# Interface substitutions in a minibinder against a Tol-Pal thioesterase

The target was the bacterial Tol-Pal system-associated acyl-CoA thioesterase.

Target sequence: MFLWPVRVYYEDTDSGGVVYHANYMKFMERARTEWLRSHGFEQDELARRDGVIFAVHRASLAFLRPARFNDRLQVSVCLAGHGAASLDFIQEVRPQAGAGTRGEGAGVYCRGEVGVACLDAATLRPRRIPPCLRKILRDR

Starting binder sequence: SLRELKITLSLSSEGKARVLFKGLAEDLKTVFDLANIVFRKAVEHSFPFKINLWLKGGHVFILVTVTVKSMSEFKEIKEAYLEAKKKHRELLG

In silico complex, binder last:
Amino acid sequence: MFLWPVRVYYEDTDSGGVVYHANYMKFMERARTEWLRSHGFEQDELARRDGVIFAVHRASLAFLRPARFNDRLQVSVCLAGHGAASLDFIQEVRPQAGAGTRGEGAGVYCRGEVGVACLDAATLRPRRIPPCLRKILRDR
Amino acid sequence: SLRELKITLSLSSEGKARVLFKGLAEDLKTVFDLANIVFRKAVEHSFPFKINLWLKGGHVFILVTVTVKSMSEFKEIKEAYLEAKKKHRELLG
């Protein structure tokens, strides 16, 4: 399971120190970017060399408990499925393990199902996932 | 523009209060910030809730579904819905 650390800063929170719910999507996006990088793919290079970009076209988020200023989180990335021009992720925002974080009651802050479209970088229309990425789709 | 944003409220027979935000995809951040008014209320009262987001035809749809057990709990969500509508009108100037 791929995990990416996130520290909550004041800029991520409302005046009461609670993470704005929209920012969970930003945390998940960062984690997906780093997941792709961990497999050897830089998104700027994919756009230049393979002519593709990736964009969220659907998401379903369940908010289970609020994260707060200064929390140390980890965001999971699981590739749960794919189509010819799409990737389907399951992601969770959790307390960072073993670092003195509060983990009471299962510890999941947000769970998401995120659909990402593979688009032609020039036209922004859906396009087949290029062959260079197909290995990571088979290795699930 | 935010003039295209529609906000609707419904309550199902199973106690699902649903607030749907339909706006232009380019307005996603602002539309989600308005939806936050509703799910912040659900968090305050510990009502179970879920958010669905999807893009279709140049529009963004954000559906906030809140589980309520009584009409008094529903009234809290209705008040948040009315607050979101008021904030939307204020953003239009």
């Amino acid at each position: 399971m791929f995990l990416w650390p996130v520290r909550v800063y004041y800029e991520d929170t409302d005046s009461g120190g609670v993470v704005y719910h929209a920012n969970y999507m930003k945390f998940m996006e960062r984690a997906r970017t780093e997941w792709l990088r961990s497999h050897g793919f830089e998104q700027d290079e994919l756009a230049r060399r393979d002519g593709v970009i990736f964009a969220v076209h659907r998401a379903s988020l369940a908010f289970l408990r609020p994260a707060r200023f200064n929390d140390r989180l980890q965001v999971s990335v699981c590739l749960a499925g794919h189509g010819a021009a799409s990737l389907d992720f399951i992601q969770e925002v959790r307390p960072q393990a073993g670092a003195g974080t509060r983990g009471e009651g299962a510890g999941v802050y947000c769970r998401g199902e995120v659909g990402v479209a593979c688009l032609d970088a020039a036209t922004l229309r859906p396009r087949r996932i290029p062959p260079c990425l197909r290995k990571i789709l088979r290795d699930r | 523009s935010l003039r295209e944003l529609k906000i609707t409220l419904s309550l199902s027979s199973e106690g699902k209060a649903r607030v749907l935000f339909k706006g232009l995809a380019e307005d996603l951040k602002t539309v989600f910030d308005l939806a936050n008014i509703v799910f912040r209320k659900a968090v305050e009262h510990s009502f179970p809730f879920k958010i669905n987001l999807w893009l279709k035809g140049g529009h963004v749809f954000i559906l906030v579904t809140v589980t309520v057990k009584s009409m008094s709990e529903f009234k809290e969500i209705k008040e948040a819905y009315l607050e979101a509508k008021k904030k939307h009108r204020e953003l239009l100037g």

All structures and binding changes described here were predicted computationally, and none was measured.

## The binder's first helix and third strand

Substituting V43H and K50Y in the binder was likely a wash. On the helix, V43 had grazed target H21, whereas H43 rested against target P66. On the strand, Y50 lay against target A62, replacing the lysine's marginal contact with target L61. The added packing brought no evident benefit, and the starting design remained the baseline.

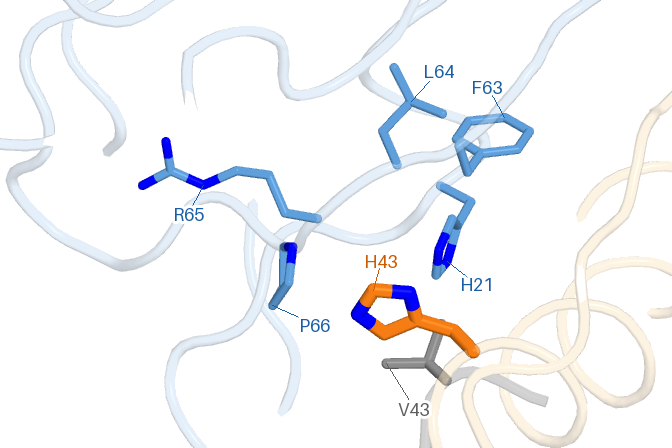
V43H near target H21 and P66, with the old side chain in gray, the new one in orange and target residues in blue. These views use one predicted model apiece and draw its polar contacts as dashes; the text goes by what most predictions agree on, which may be fewer bonds.

According to the structural model, N36E left binding essentially unaffected. The asparagine had hydrogen-bonded to target H21, which the longer, charged glutamate only brushed. That bond apparently contributed little in this setting, and N36 was retained.

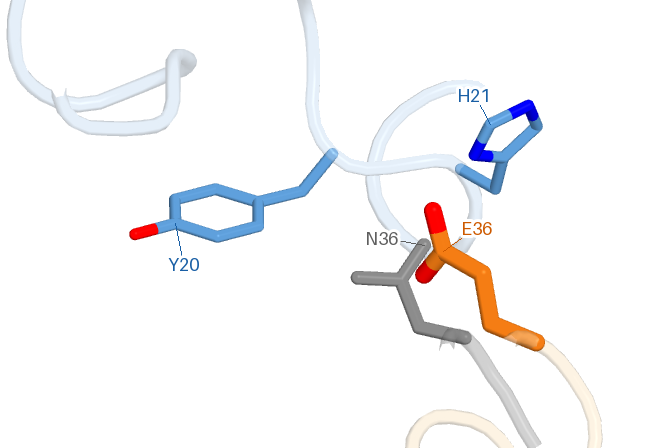
N36E beside target Y20 and H21.

F39W with N52D rendered the binder more potent in predicted binding. W39 lay against target H21, as the phenylalanine had, while D52 kept the hydrogen bond to target S60 and added packing there. Binder F49 also gained a backbone hydrogen bond with target F63, extending the pairing between the two proteins' strands. This closer pairing may explain the gain, although neither substitution was tested alone. Both entered the baseline.

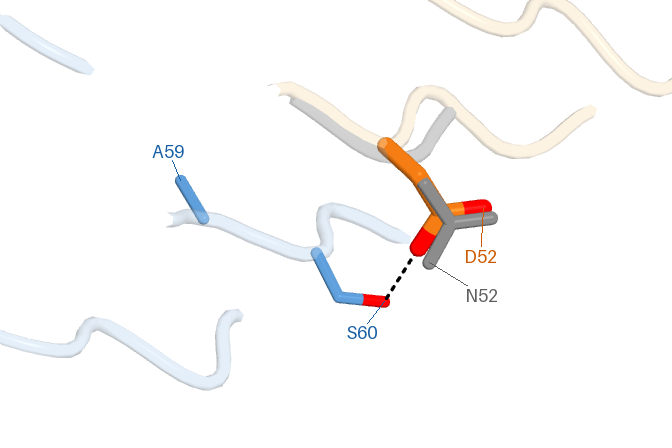
N52D beside target A59 and S60.

F49W with K50M may have rendered the binder less potent than the baseline in modelled binding. W49 preserved the packing and backbone bond with target F63 and also reached target H21, while M50 contacted target A62 as the lysine had. Binder I51 gained packing against target L61. These contacts did not explain the decline, and the pair was dropped.

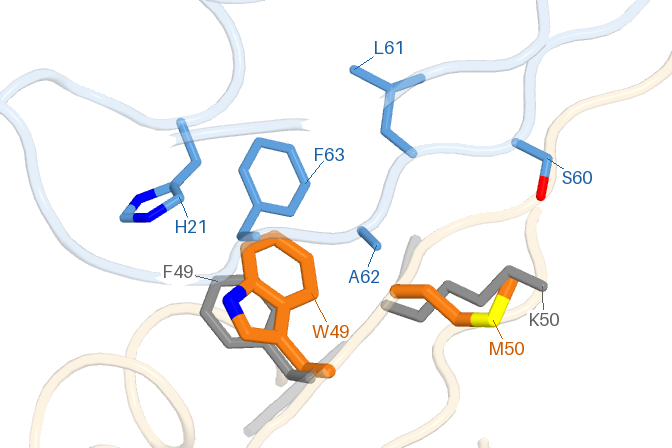
F49W and K50M near target H21, A62 and F63.

## The surface around target H21 and F63

F32Y with I51A was likely detrimental to predicted binding relative to the baseline. F32 had covered target A22 and M25, and I51 had nestled against target H21 and F63. The variant could not be placed reliably on the target and was set aside. Trimming isoleucine to alanine plausibly removed useful nonpolar packing, but the added hydroxyl at position 32 could also have contributed.

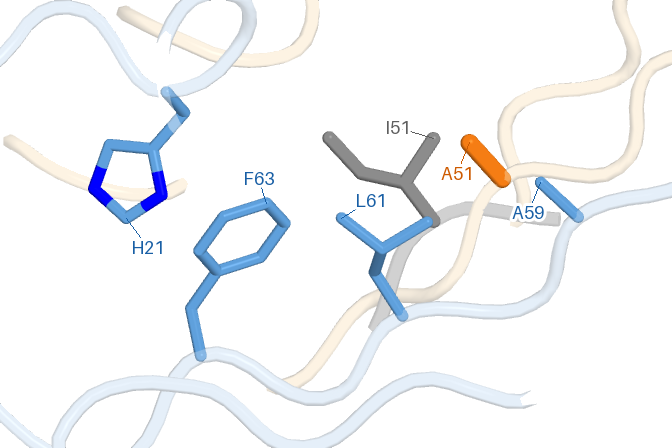
I51A near target H21, L61 and F63.

W39Y was likely an improvement. The tryptophan had packed only against target H21, whereas the tyrosine contacted target Y20, H21 and F63 and hydrogen-bonded to the backbone of target V19. A single ring tipped with a hydroxyl appeared to suit this site, fitting among aromatic side chains while satisfying a polar backbone group. Y39 was carried forward.

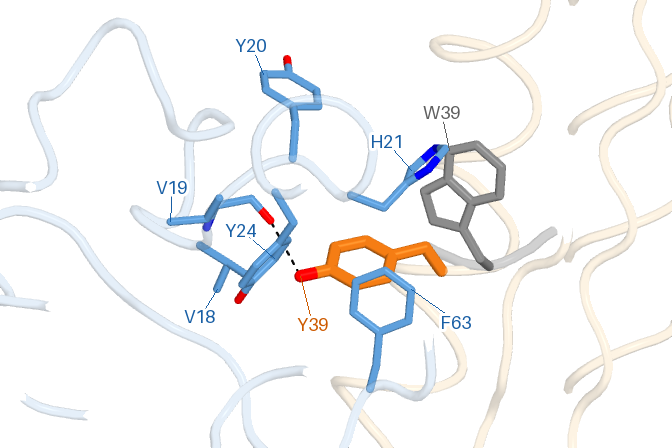
W39Y among target V19, Y20, H21 and F63.

According to the structural model, F32W with I51F sharply decreased binding. W32 still met target A22 and M25 but lost both the packing and the backbone-mediated hydrogen bond to target H21. F51 likewise gave up H21, lying against target L61 and F63, and binder V43 lost contact with target P66. The larger rings may have shifted the helix from its seat. Neither was kept.

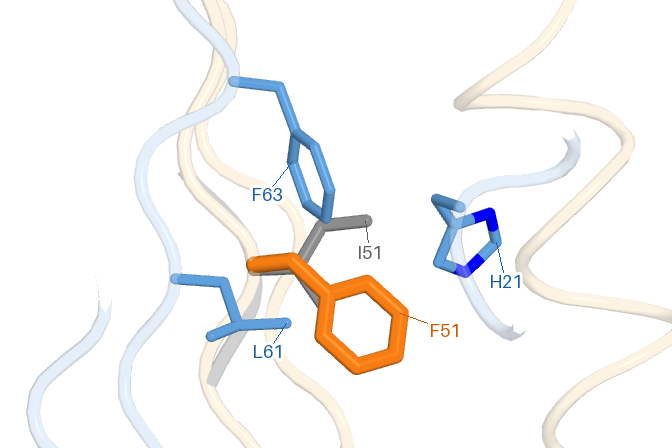
I51F near target H21, L61 and F63.

## The target's loops and pairing strand

N36E with V43M rendered the binder much less potent in computed binding. In this baseline N36 rested against target Y20 and H21, but E36 only skimmed Y20. M43 retained the valine's contacts with target V18 and P66, and binder K50 gained one with target L61. Because N36E had been neutral earlier, either methionine fitted poorly between the loops or N36 had become more important as the interface changed. The baseline stood.

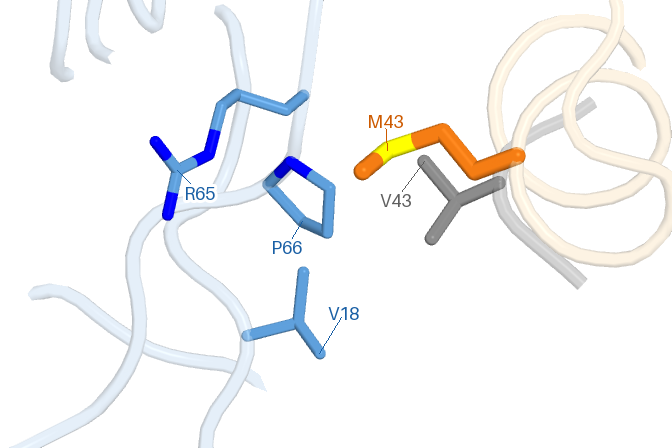
V43M near target V18, R65 and P66.

R40M with L53Y may have left predicted binding weaker than that of the baseline. R40 had formed a salt bridge with target D14, which the uncharged methionine could not replace. Y53 kept the leucine's contact with target M25 and its backbone bond to target A59, while spreading over target V56, R58 and A59. The lost charge pair plausibly outweighed any benefit from the broader packing, and the variant was discarded.

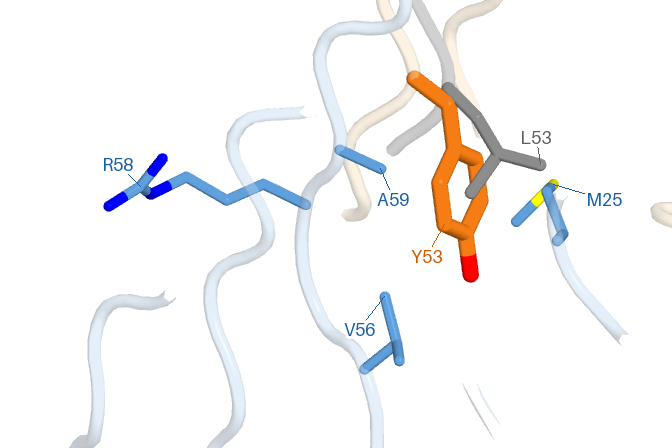
L53Y among target M25, V56, R58 and A59.

K50S with D52L was likely highly detrimental to modelled binding. Both original residues had hydrogen-bonded to target S60, and both bonds disappeared. L52 still lay against the serine, but the short S50 scarcely reached target A62, where the lysine had packed. Leaving the serine hydroxyl without these partners while thinning the adjacent packing offered a reasonable explanation. Neither substitution was adopted.

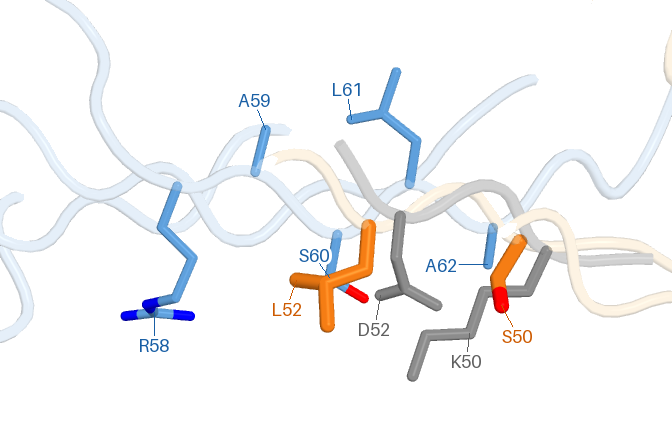
K50S and D52L along target S60, L61 and A62.

## The aromatic site and the target helix

Y39R with L53F was likely a major setback. R39 kept the bond to the target V19 backbone, hydrogen-bonded to target H21 and formed a salt bridge with target D14. However, it lost the tyrosine's packing against target Y20 and F63, and binder R40 lost its own bridge to D14. F53 added contacts with target V56 and R58. The arginine seemed to sacrifice aromatic packing merely to take over a neighbor's partner, although the ring at position 53 may have shared responsibility. The baseline was unchanged.

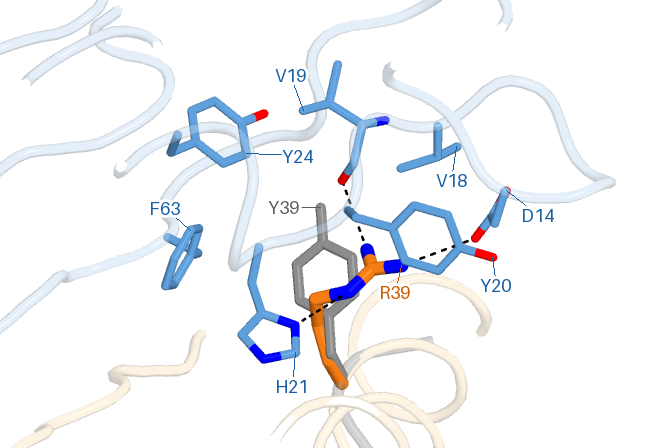
Y39R among target D14, V19, Y20, H21 and F63.

According to the structural model, A35Y with Y39H decreased binding. Y35 packed against and hydrogen-bonded to target H21, which the alanine had hardly reached. H39 stayed against target Y20 and H21 but lost target F63 and the bond to the V19 backbone. Binder F32, N36 and R40 also lost packing against target A22, Y20 and D14, respectively. Histidine was perhaps too short to replace tyrosine, and the added bulk at position 35 may have displaced the helix. The pair was not retained.

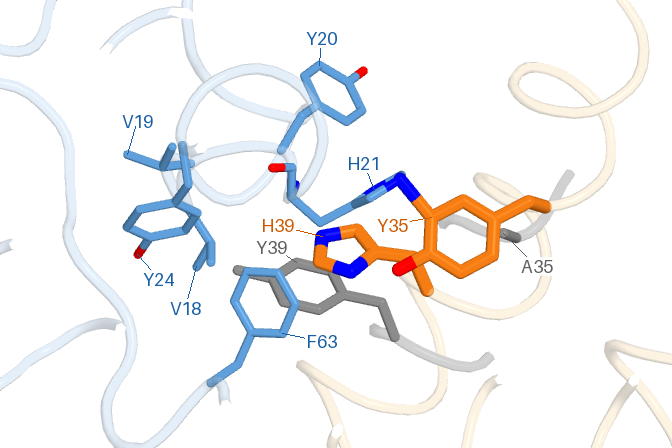
A35Y and Y39H near target V19, Y20, H21 and F63.

F32L with L55T rendered the binder neither more nor less potent in predicted binding. L32 preserved the interactions with target H21 and A22 but no longer reached target M25. T55 maintained the backbone hydrogen bond with target H57, an interaction that requires no particular side chain. An aromatic ring at position 32 thus appeared dispensable, but the baseline stayed as it was.

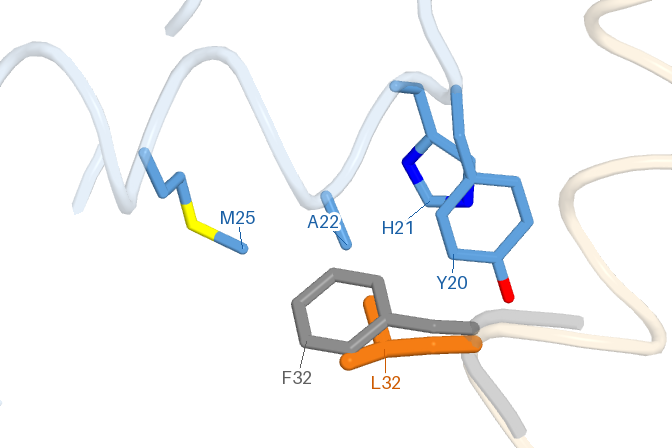
F32L near target H21, A22 and M25.

## Side chains along the paired strands

D52K with L53G may have rendered the binder far less potent than the baseline in computed binding. D52 had hydrogen-bonded to target S60, while L53 had contacted target M25 and paired with the backbone of target A59. No dependable bound arrangement emerged for the variant, which was dropped. Glycine removes side-chain packing and tends to destabilize strands, and the charge reversal at position 52 may have compounded the loss.

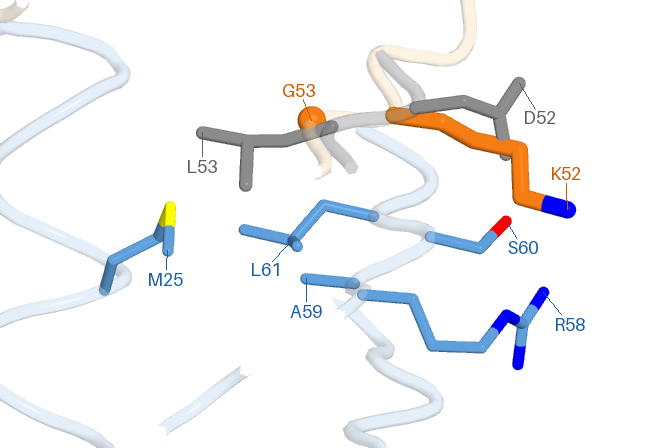
D52K and L53G overlaid on the earlier design's pose, near target M25, A59 and S60.

Y39M with I51W was likely very detrimental to predicted binding relative to the baseline. Of the tyrosine's partners, M39 retained only target H21. W51 left H21 and spread across target M25, A59, L61 and F63, and binder L55 gained packing against target H57. Meanwhile, binder F32 stopped packing against target H21, and binder R40 lost its salt bridge to target D14. The strand seemed to gain contact at the helix's expense, and neither substitution was kept.

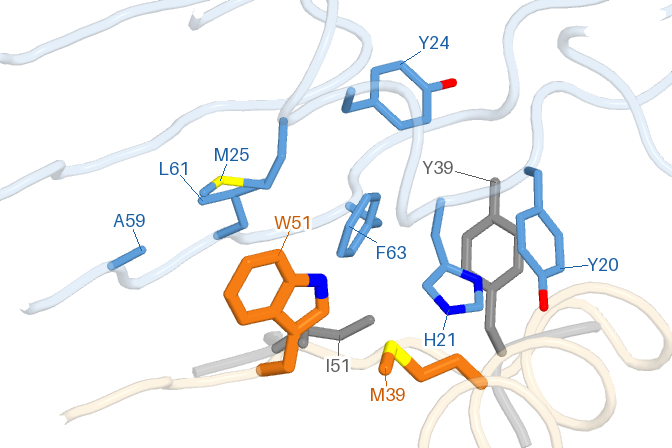
Y39M and I51W among target Y20, H21, M25, L61 and F63.

N36Q with I51R was likely a severe setback. N36 had lain against target Y20 and H21, and I51 against target H21 and F63, but the variant's position on the target was too uncertain to assign new contacts. Burying a long, charged arginine in the isoleucine's place was the more probable cause, though it was not isolated. The baseline was retained.

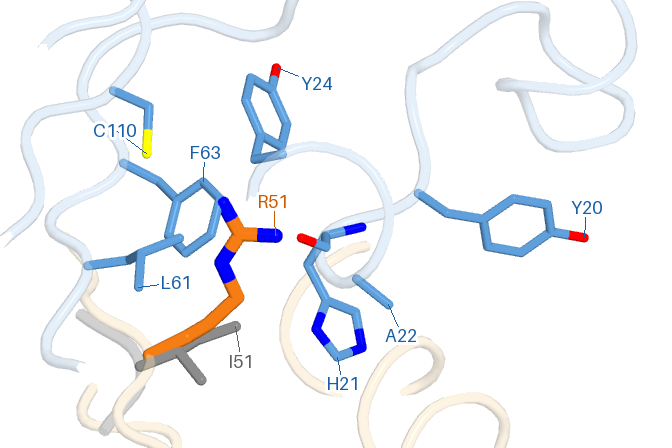
I51R overlaid on the earlier design's pose, near target H21, Y24, L61 and F63.

According to the structural model, K50I with L55F greatly increased binding. I50 gave up the lysine's hydrogen bond to target S60 but stayed against target A62. F55 kept the backbone bond with target H57 and added packing against that residue. The β-branched isoleucine may have stabilized the strand, while the phenyl ring offered the histidine a flat surface. Their shares could not be separated, but the lysine's bond was evidently dispensable with binder D52 present. Both joined the baseline.

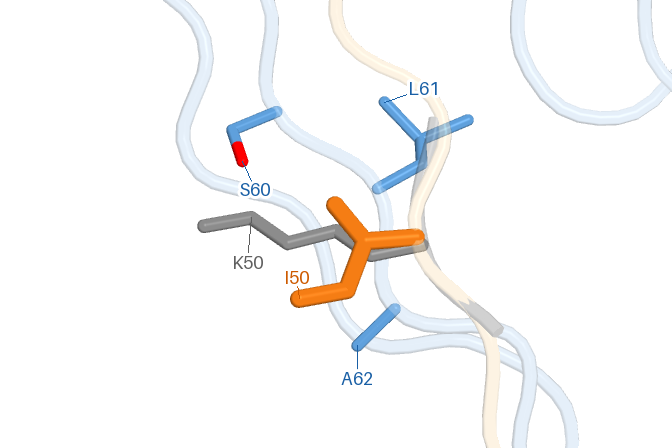
K50I beside target S60, L61 and A62.

## The margins of the interface

R40M alone rendered the binder far less potent in predicted binding. The arginine had packed against target D14, formed a salt bridge with it and hydrogen-bonded to target S15. With methionine, which offers similar reach but no charge or side-chain hydrogen-bond donor, no reliable complex was obtained. This supported the inference that losing the charge pair had also hurt the earlier R40M and L53Y variant. R40 was kept.

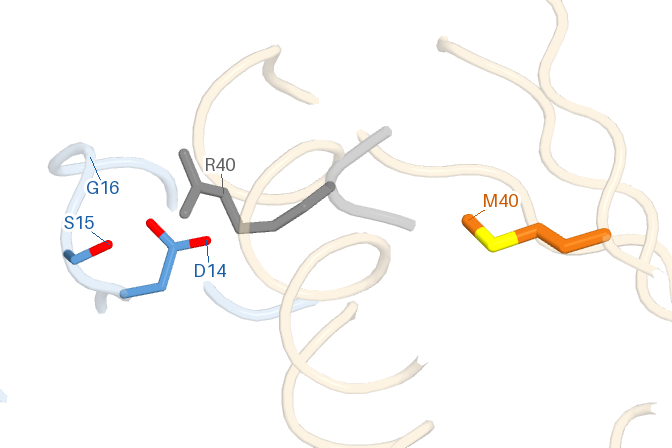
R40M overlaid on the earlier design's pose, near target D14, S15 and G16.

F32Q with P48I may have rendered the binder more potent than the baseline in modelled binding. Q32 retained only target A22 among the phenylalanine's partners, and I48, like the proline, merely grazed target F63. The new contacts lay elsewhere, as binder N36 hydrogen-bonded to target H21 and binder Y39 packed against target V19. Removing the ring may have let the helix settle, or replacing proline may have regularized the strand, but the local contacts did not explain the result. Both substitutions were carried forward.

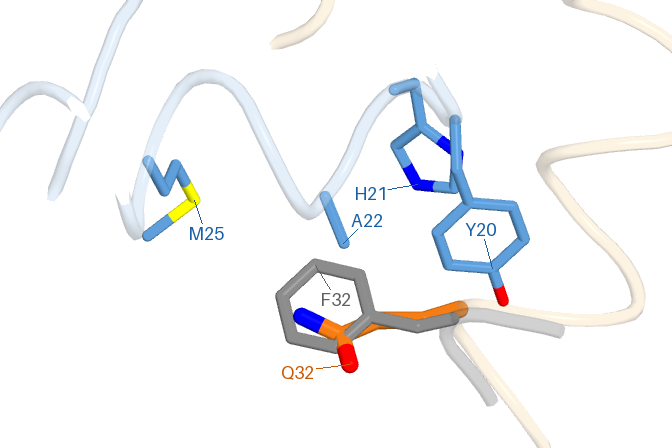
F32Q near target Y20, H21, A22 and M25.

## The complete interface

This last variant was the best overall, carrying F32Q, F39Y, P48I, K50I, N52D and L55F. It was predicted to bind far better than the starting design, and its interface was modelled with confidence.

Final binder sequence: SLRELKITLSLSSEGKARVLFKGLAEDLKTVQDLANIVYRKAVEHSFIFIIDLWFKGGHVFILVTVTVKSMSEFKEIKEAYLEAKKKHRELLG

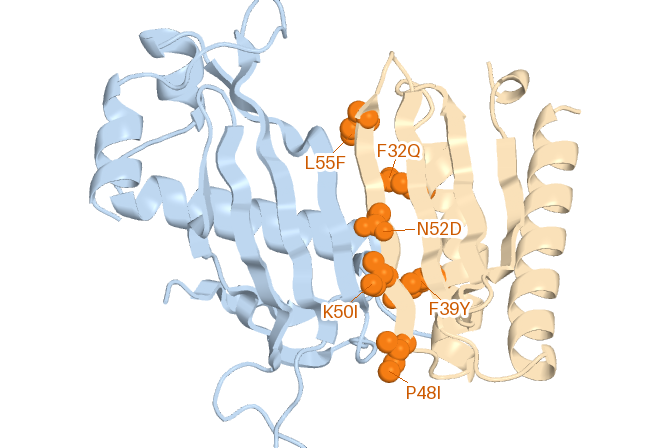
The final complex, with the target in pale blue, the binder in pale orange and side chains that differ from the start as orange spheres.

The predictions favored a binder that paired a strand with the target and laid a helix across the adjoining surface. On the strand, binder positions 49, 51, 53 and 55 formed backbone hydrogen bonds with target F63, L61, A59 and H57, respectively. Medium-sized aliphatic side chains were preferred at binder I51, against target H21 and F63, and at binder L53, against target M25. The best design also placed a hydrogen-bonding aspartate at 52 beside target S60, a branched hydrophobic residue at 50 against target A62, and phenylalanines at 49 and 55.

On the helix, single substitutions gave the clearest evidence. They favored tyrosine at binder position 39, for aromatic packing and a bond to the target V19 backbone, and arginine at 40, opposite target D14. Compact N36 and V43 completed this face of the binder, while position 32 accepted leucine or glutamine.

The predictions argued against removing the charge at binder position 40, replacing Y39, or putting very small or aromatic residues at 51 and 53 or arginine at 51, although those strand changes were always accompanied by a second substitution. Larger side chains often added local contacts while predicted binding fell, particularly when the helix lost its hold around target D14 and H21.